# Side-chain replacements in a minibinder against BLOC-1 subunit 7

The helical surface of this target mixes leucines and isoleucines with charged and polar side chains, so a binder has to cover nonpolar patches without stranding the charges between them. The target is biogenesis of lysosome-related organelles complex 1 (BLOC-1) subunit 7, from the grass family Poaceae, and the binder is a 79-residue helical hairpin. Every structure here, and every gain, loss or tie, is computed rather than measured.

Target sequence: MGPSVMDGADLPSSSAAAGDRRPESAGHGSGAEDERAAYPPERCEALAAAIAGVLGGALREHEARAAATARSQDEVAAAIDRLNRELDRLLENAPSLVIMQHSARISTIRKRISALNMLLKSIQRRIDNIDRVISTGLTSDHSSPVQSQSLKPK

Starting binder: NKELKKLIKELKEIKEDLVGKFEVLDKAIKRVEKYIKDYDNEEVKEEAEDLLEELEIAKDEAEELASELKELVKQIKKS

Predicted complex (target, then binder):
Amino acid sequence: MGPSVMDGADLPSSSAAAGDRRPESAGHGSGAEDERAAYPPERCEALAAAIAGVLGGALREHEARAAATARSQDEVAAAIDRLNRELDRLLENAPSLVIMQHSARISTIRKRISALNMLLKSIQRRIDNIDRVISTGLTSDHSSPVQSQSLKPK
Amino acid sequence: NKELKKLIKELKEIKEDLVGKFEVLDKAIKRVEKYIKDYDNEEVKEEAEDLLEELEIAKDEAEELASELKELVKQIKKS
């Protein structure tokens, strides 16, 4: 107990009216935590329970999508492996002139590889942030996602 | 050539990162999607949607890059 002193923060405000109190659309059995529900701490527990339940049912869907994604990644990996072998051979045998003829393209590819690496790192960090927010359920302390991640691919 | 060897090393590292990161990201984003539908927090919802979009961009870029690498190898072999 001890609702932050009736700050009327999220807890009480939704108490009576709960934007949902406006059955505008929410009334469609959405039954969401519209105000009659517990507040942030209990919403986090309910969310974790819902994730656990749906995870079991959705795991098959995730596995199917992961398999399709893995196949595309395997094709990329195979293409890169083949490229690596060919570039190694070119390094050993091809004249420098041939390599220089393609240097602009090689440079562009290196820039795109670097940008892709930075994007993947940024995505991973932002996902970790969301996982933390979900796990803590906004217990406050400073879990605020503030950084808004405004598309910073870093 | 040292420039080419550096490119090859970067390509190998990207391959390793790509496979592992896409699997983890896809699973995490799917969990977040479910949370968004069950929990009415607009800030988390917007962040998750942005991440899904960036994940698709990253997947498209990786596929384009693989295609470009295939073409580069072809052209170098013809030279």
């Amino acid at each position: 107990m001890g609702p932050s002193v009736m700050d009327g923060a999220d807890l009480p405000s939704s108490s009576a009216a709960a934007g949902d109190r406006r059955p505008e659309s929410a009334g469609h059995g959405s039954g969401a935590e519209d105000e009659r529900a517990a507040y942030p701490p209990e919403r986090c527990e309910a969310l974790a329970a819902a994730i656990a339940g749906v995870l079991g049912g959705a795991l098959r869907e995730h596995e199917a999508r992961a398999a399709a994604t893995a196949r595309s990644q395997d094709e990329v990996a195979a293409a890169i492996d083949r490229l690596n072998r060919e570039l190694d051979r070119l390094l050993e045998n091809a004249p420098s002139l041939v390599i220089m003829q393609h240097s602009a393209r090689i440079s562009t590819i290196r820039k795109r590889i670097s940008a892709l690496n930075m994007l993947l790192k940024s995505i991973q960090r932002r996902i970790d942030n969301i996982d933390r927010v979900i796990s803590t359920g906004l217990t406050s302390d400073h879990s605020s996602p503030v950084q808004s991640q405004s598309l910073k691919p870093k | 050539n040292k420039e080419l060897k550096k490119l090859i090393k970067e390509l190998k590292e990207i391959k390793e990162d790509l496979v592992g990161k896409f699997e983890v990201l896809d699973k995490a984003i799917k969990r977040v999607e479910k949370y968004i539908k069950d929990y009415d927090n607009e800030e988390v919802k917007e962040e998750a949607e942005d991440l899904l979009e960036e994940l698709e961009i990253a997947k498209d870029e990786a596929e384009e890059l693989a295609s470009e690498l295939k073409e580069l190898v072809k052209q170098i072999k013809k030279s």

All replacements are in the binder. Each mutant is made from and compared with the incumbent, the best design so far.

(1) L18D, L51F and E54N reduce predicted binding. Originally, L51 rests on target I123, R126 and I127, E54 pairs with target R126, and L18 grazes nonpolar target residues. The mutant has no reliable pose, so the loss cannot be traced, although charge at position 18 and removal of the salt bridge are plausible costs.

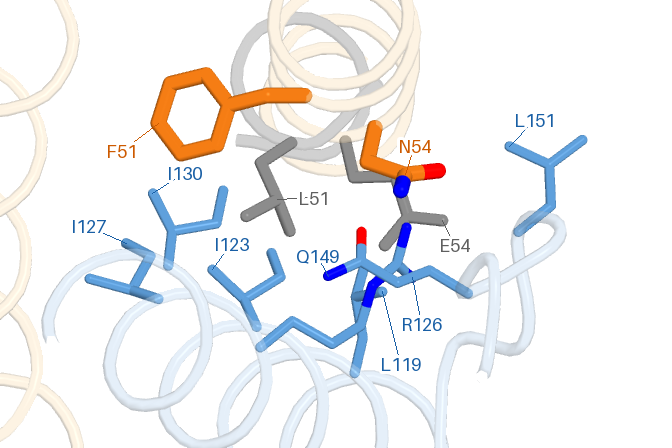
L51F and E54N on the earlier design's pose near target I123, R126 and I127, with old side chains gray, new ones orange and target residues blue. Throughout, dashed lines are the polar contacts of just the one model drawn; the description keeps to bonds found in a majority of the models.

(2) With F22M and D38S, predicted binding is essentially unchanged. The pose shifts, and position 22 trades target L120 for target L59 while binder L25 takes up L120, perhaps compensating. Position 38 has no stable contact in either form.

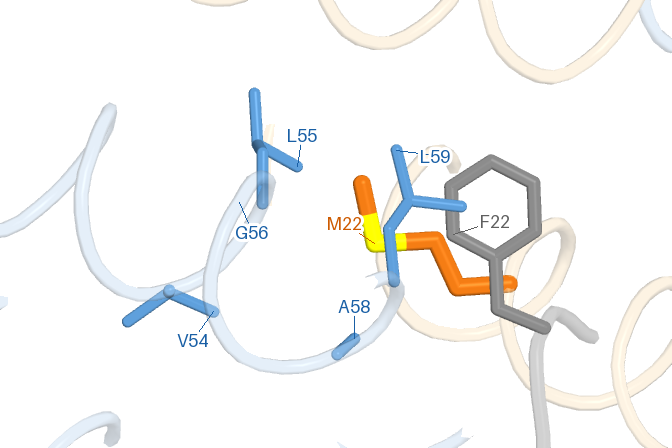
F22M near target L55 and L59, with the old binder laid onto the new pose.

(3) The mutant carrying D17E, A28F and N41S comes out ahead in the prediction and becomes the incumbent. The contacts explain little. A28 lay against target I127, yet neither F28 nor E17 has a steady partner in this shifted pose, and S41 only brushes the target. Binder L25 gains contact with target L120.

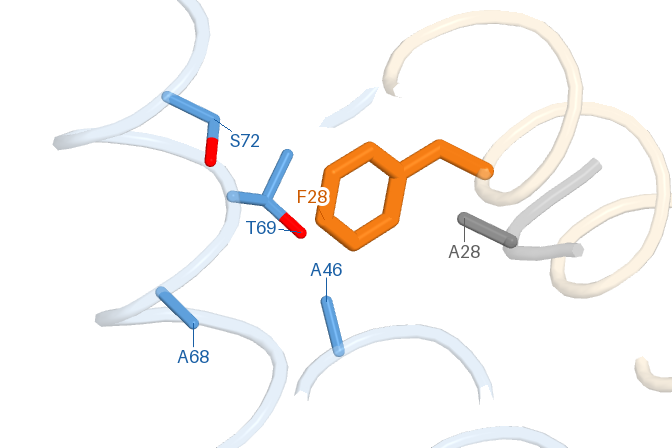
A28F near target T69 and S72, with the old binder laid onto the new pose.

(4) L7M and L72E improve predicted binding, and both are carried forward. Where L7 had no stable contact, M7 fits against target I99, H102, S103 and I106. Position 72 exchanges packing on target H102 and I106 for a hydrogen bond to H102 and contact with R105, a basic neighbor that should suit glutamate. Binder E10 also gains a salt bridge to target R110. The credit cannot be divided between the replacements.

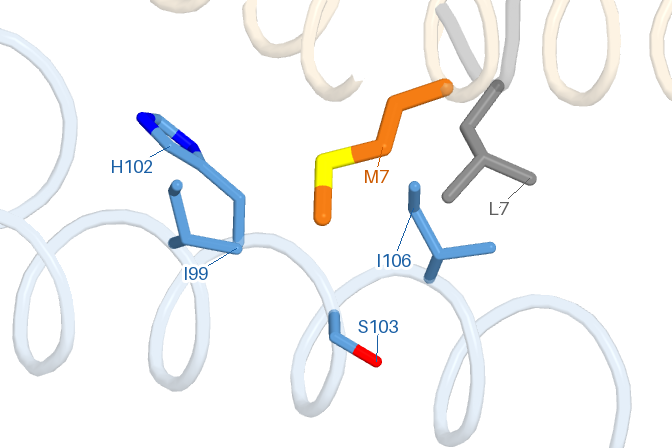
L7M near target I99, H102, S103 and I106, with the old binder laid onto the new pose.

(5) Predicted binding holds level with L65E and A66M. L65 covered target I109, R112 and I113, whereas E65 keeps only R112, now through a salt bridge, and binder E61 loses its own bridge to that arginine. The new pairing may offset these losses. M66 finds no lasting partner.

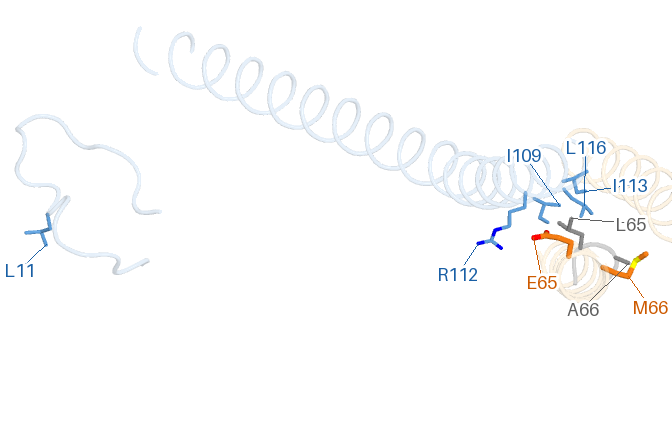
L65E and A66M near target I109, R112 and I113.

(6) E64D, K70N and E72K put the mutant far behind in the prediction. K72 gives up the hydrogen bond to target H102 and places positive charge beside target R105, suggesting repulsion. The shorter D64 also loses the salt bridge to target R112. Position 70 stays out of steady contact.

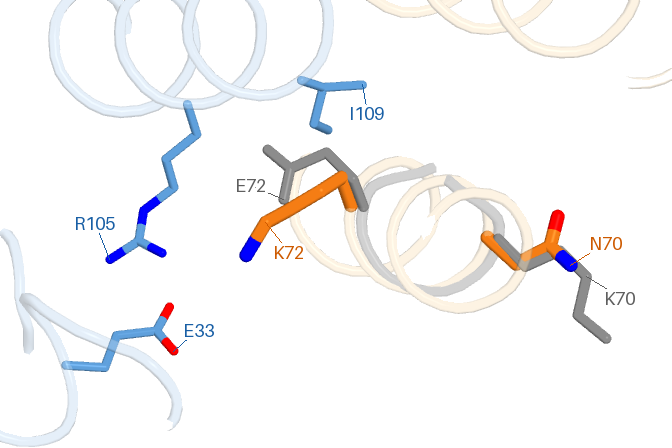
E72K and K70N near target R105 and I109, with the old binder laid onto the new pose.

(7) E16Y, I76Y and S79N sharply reduce predicted binding. Y76 retains target H102 and adds L90, while N79 touches target V98 instead of hydrogen-bonding to H102 as the serine did. Position 16 remains unengaged. The lost bond or the added bulk near H102 may be responsible.

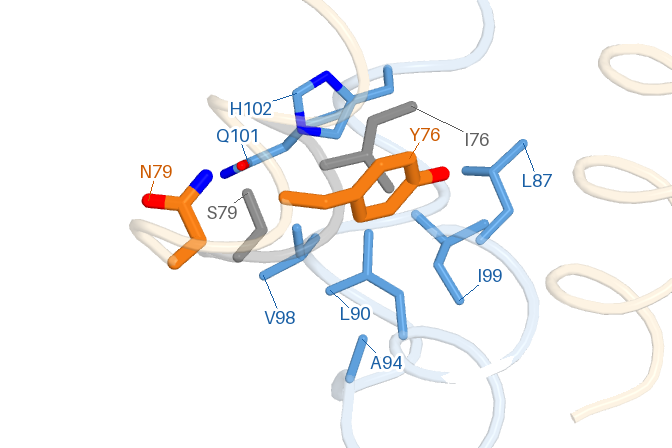
I76Y and S79N near target L90, V98 and H102, with the old binder laid onto the new pose.

(8) With I14F and E72Y, the design comes out behind in the prediction. F14 meets the same target residues as isoleucine, R110 and I113. Y72 keeps the hydrogen bond to target H102 and adds L83 and I109, but offers R105 no negative charge. Binder L65 loses target I109 and binder S79 loses its bond to H102, so the rings may gain contacts at their neighbors' expense.

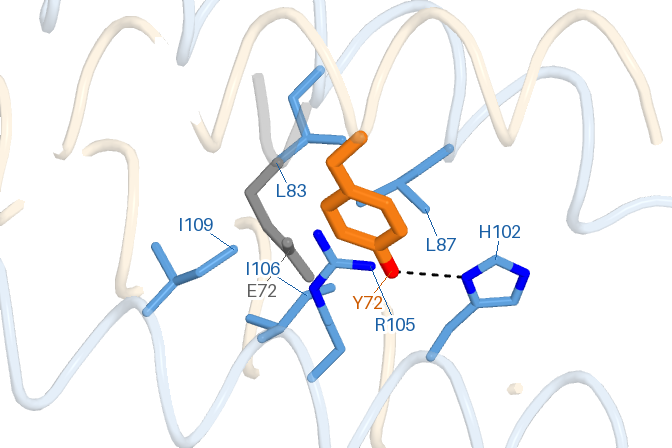
E72Y near target L83, H102, R105 and I109, with the old binder laid onto the new pose.

(9) E16A, Y39T and K78A make little difference to predicted binding. Positions 16 and 78 have no stable contacts before or after. T39 loses the tyrosine's packing on target I134, which suggests that this loop contact is dispensable.

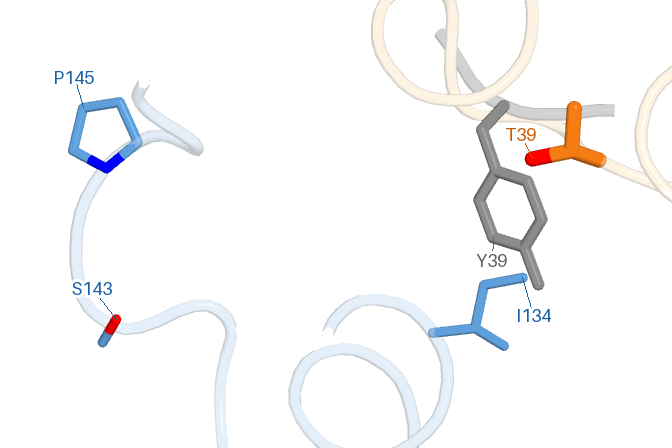
Y39T near target I134.

(10) V19H, A66I and E68M leave the prediction about even. M68 exchanges a salt bridge with target R112 for packing on target I109, apparently a fair trade where charged and nonpolar surfaces adjoin. Neither H19 nor I66 engages the target steadily.

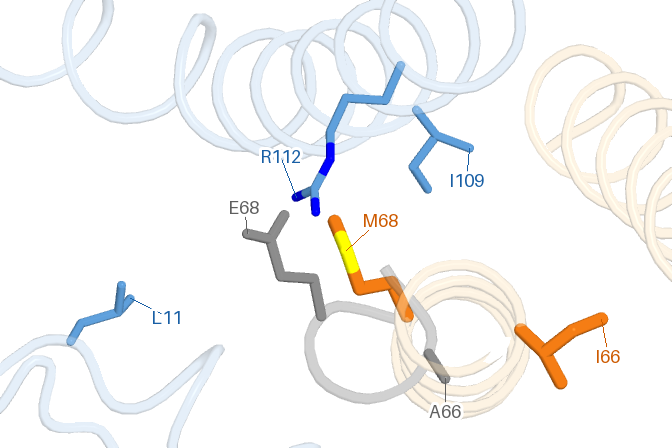
E68M and A66I near target I109 and R112.

(11) After L25Y and Y39F, predicted binding is greatly reduced. The positions keep their respective target partners, L120 and I134, but binder F28 loses L120 and binder E10 loses its salt bridge to target R110. Since position 39 tolerated threonine, the likelier cause is the bulky Y25 disturbing the fit around L120.

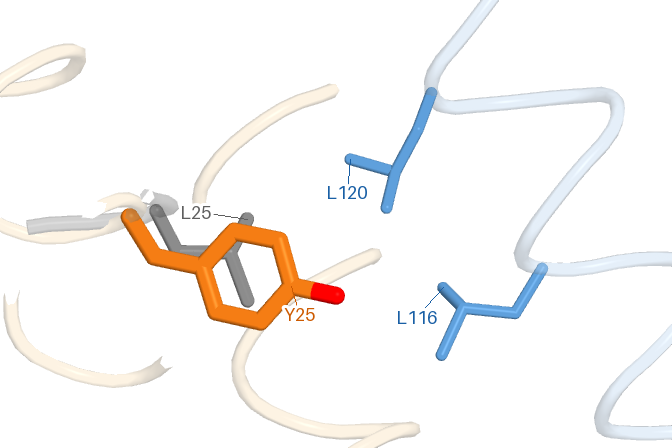
L25Y near target L116 and L120, with the old binder laid onto the new pose.

(12) The combination E16Q, K70N and E72K falls far behind in the prediction. K72 again loses the bond to target H102 and sits beside positive R105, this time with binder E64 intact. Repulsion fits both lysine mutants, although they also share K70N, which makes no steady contact, as is true of Q16.

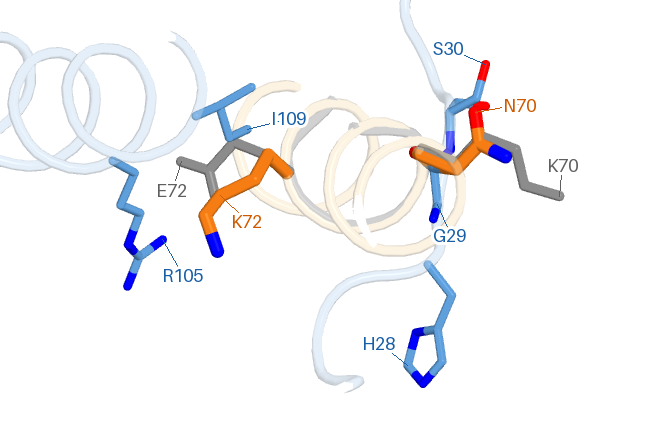
E72K and K70N near target R105 and I109, with the old binder laid onto the new pose.

(13) F28V, A48S and L55V bring a large reduction in predicted binding. In the present incumbent, F28 spans target L120, I123, Q124 and I127, while valine reaches only the isoleucines. V55 still contacts target I123, and S48, like the alanine, only skims target I130. Poorer coverage of this largely nonpolar stretch probably contributes.

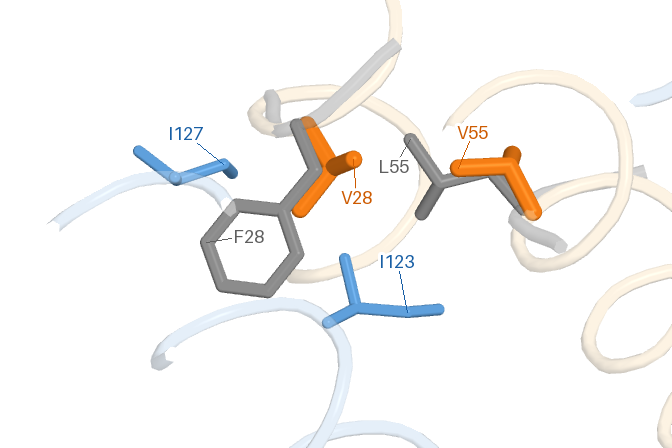
F28V and L55V near target I123 and I127, with the old binder laid onto the new pose.

(14) With F22M, E47F and K78R, predicted binding drops steeply. F47 keeps contact with target I130 but cannot form the glutamate's salt bridge with target R126, and binder Y35 loses target I127. Positions 22 and 78 lack stable contacts here and tolerated earlier changes, making E47F the leading suspect.

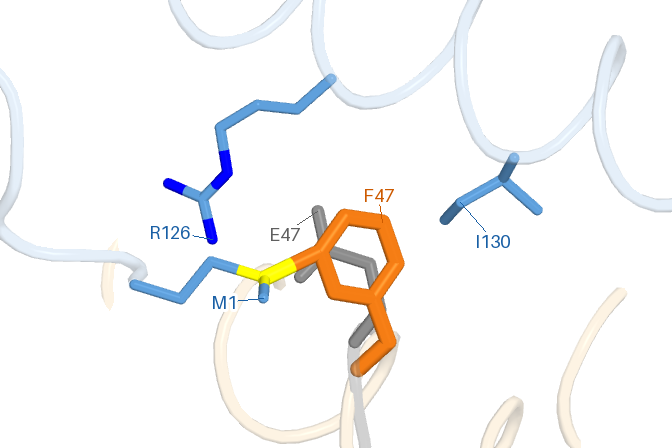
E47F near target R126 and I130, with the old binder laid onto the new pose.

(15) E16N, E17Q and E23V leave predicted binding roughly unchanged. Q17 drops the hydrogen bond to target N117 and just brushes target I113, so that bond seems to contribute little. Positions 16 and 23 stay clear of lasting contact.

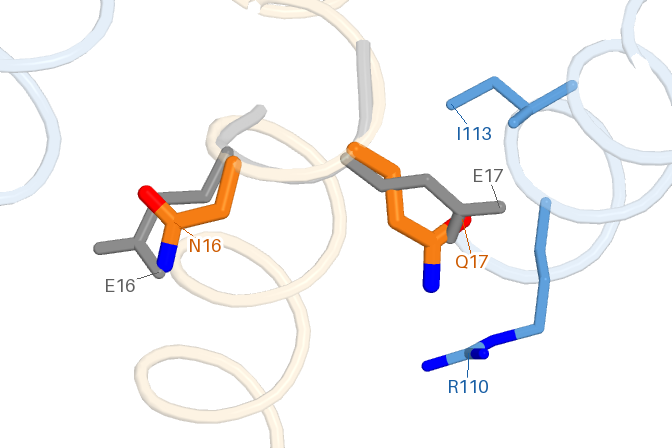
E17Q and E16N near target R110 and I113, with the old binder laid onto the new pose.

(16) I14V, K21I and K74R improve predicted binding, giving a new incumbent. I21 forgoes the lysine's hydrogen bond to target N117 but keeps its packing on L116, N117 and L120 and adds I113. A nonpolar side chain plausibly suits this patch better than a charged one. The smaller V14 releases target I113, which binder L18 now touches, and binder E13 gains a salt bridge to target R110. R74 has no steady partner. No replacement is tested alone.

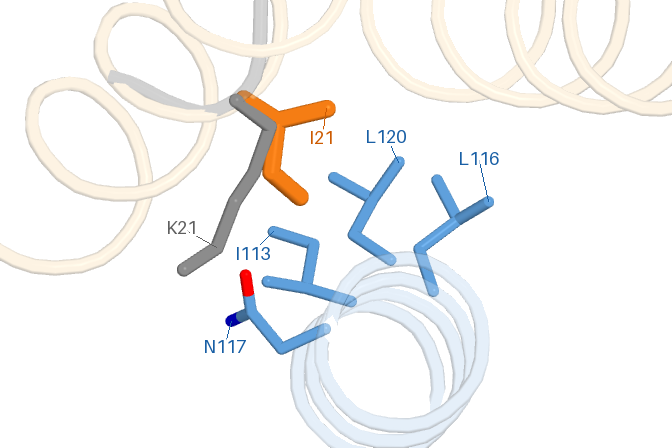
K21I near target I113, L116, N117 and L120, with the old binder laid onto the new pose.

(17) E43K, V44I and E63D produce a near tie in the prediction. I44 rests on target I134 as valine did, and K43 has no stable contact. D63 turns a glancing contact with target S72 into a hydrogen bond, without evident benefit.

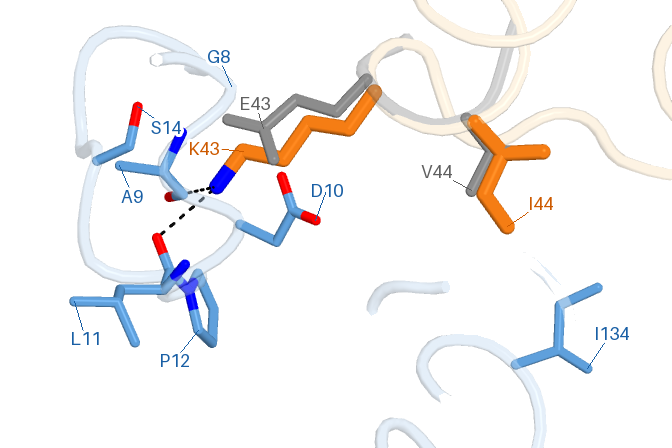
V44I and E43K near target I134, with the old binder laid onto the new pose.

(18) Y35W, E47A and L51G come out far behind in the prediction. W35 keeps target I130 and I134 but loses I127 and the hydroxyl's hydrogen bond to D131. A47 forfeits the salt bridge with target R126. G51 abandons the leucine's packing on target I123 and I127, and glycine may also destabilize the helix. Any of these could contribute.

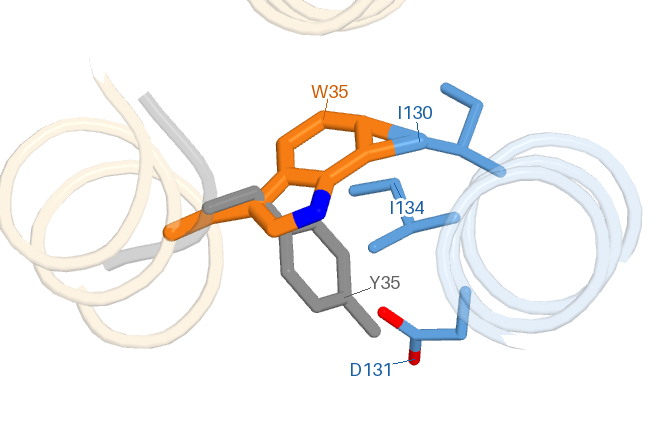
Y35W near target I130, D131 and I134, with the old binder laid onto the new pose.

The best design is mutant 16, which carries L7M, I14V, D17E, K21I, A28F, N41S, L72E and K74R. Its predicted binding is greatly improved over the start, and its interface is modelled with confidence.

Final binder: NKELKKMIKELKEVKEELVGIFEVLDKFIKRVEKYIKDYDSEEVKEEAEDLLEELEIAKDEAEELASELKEEVRQIKKS

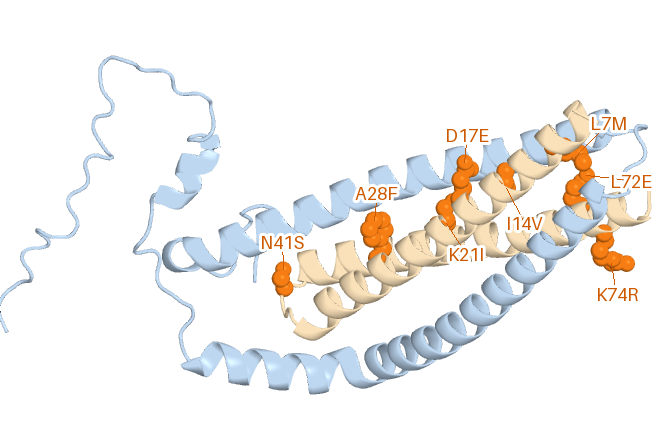
The final complex, with the target pale blue, the binder pale orange and side chains that differ from the start as orange spheres.

Because the replacements came in groups, preferences at individual positions are inferences. The predictions favor nonpolar coverage along the target helix running from I99 to I134: binder M7 at target I99 and I106, I21 at I113 and L116, L25 at L120, a large F28 from L120 to I127, and L51 at I123 and I127. Binder Y35 extends this packing and offers a hydroxyl to target D131.

Beside that strip, the predictions favor acidic partners for the target's arginines, particularly binder E72 at R105 and E47 at R126, with E10 and E13 at R110. Target H102 takes hydrogen bonds from binder E72 and S79. Positions 65 and 68, near target I109 and R112, appear to accept either acidic or nonpolar side chains, and positions 16, 66 and 78 seem permissive.

The changes to avoid, by these predictions, are positive charge at binder position 72, loss of the acid at 47, smaller side chains at 28 or 51, and aromatic rings in place of the aliphatic residues at 14, 25 or 76.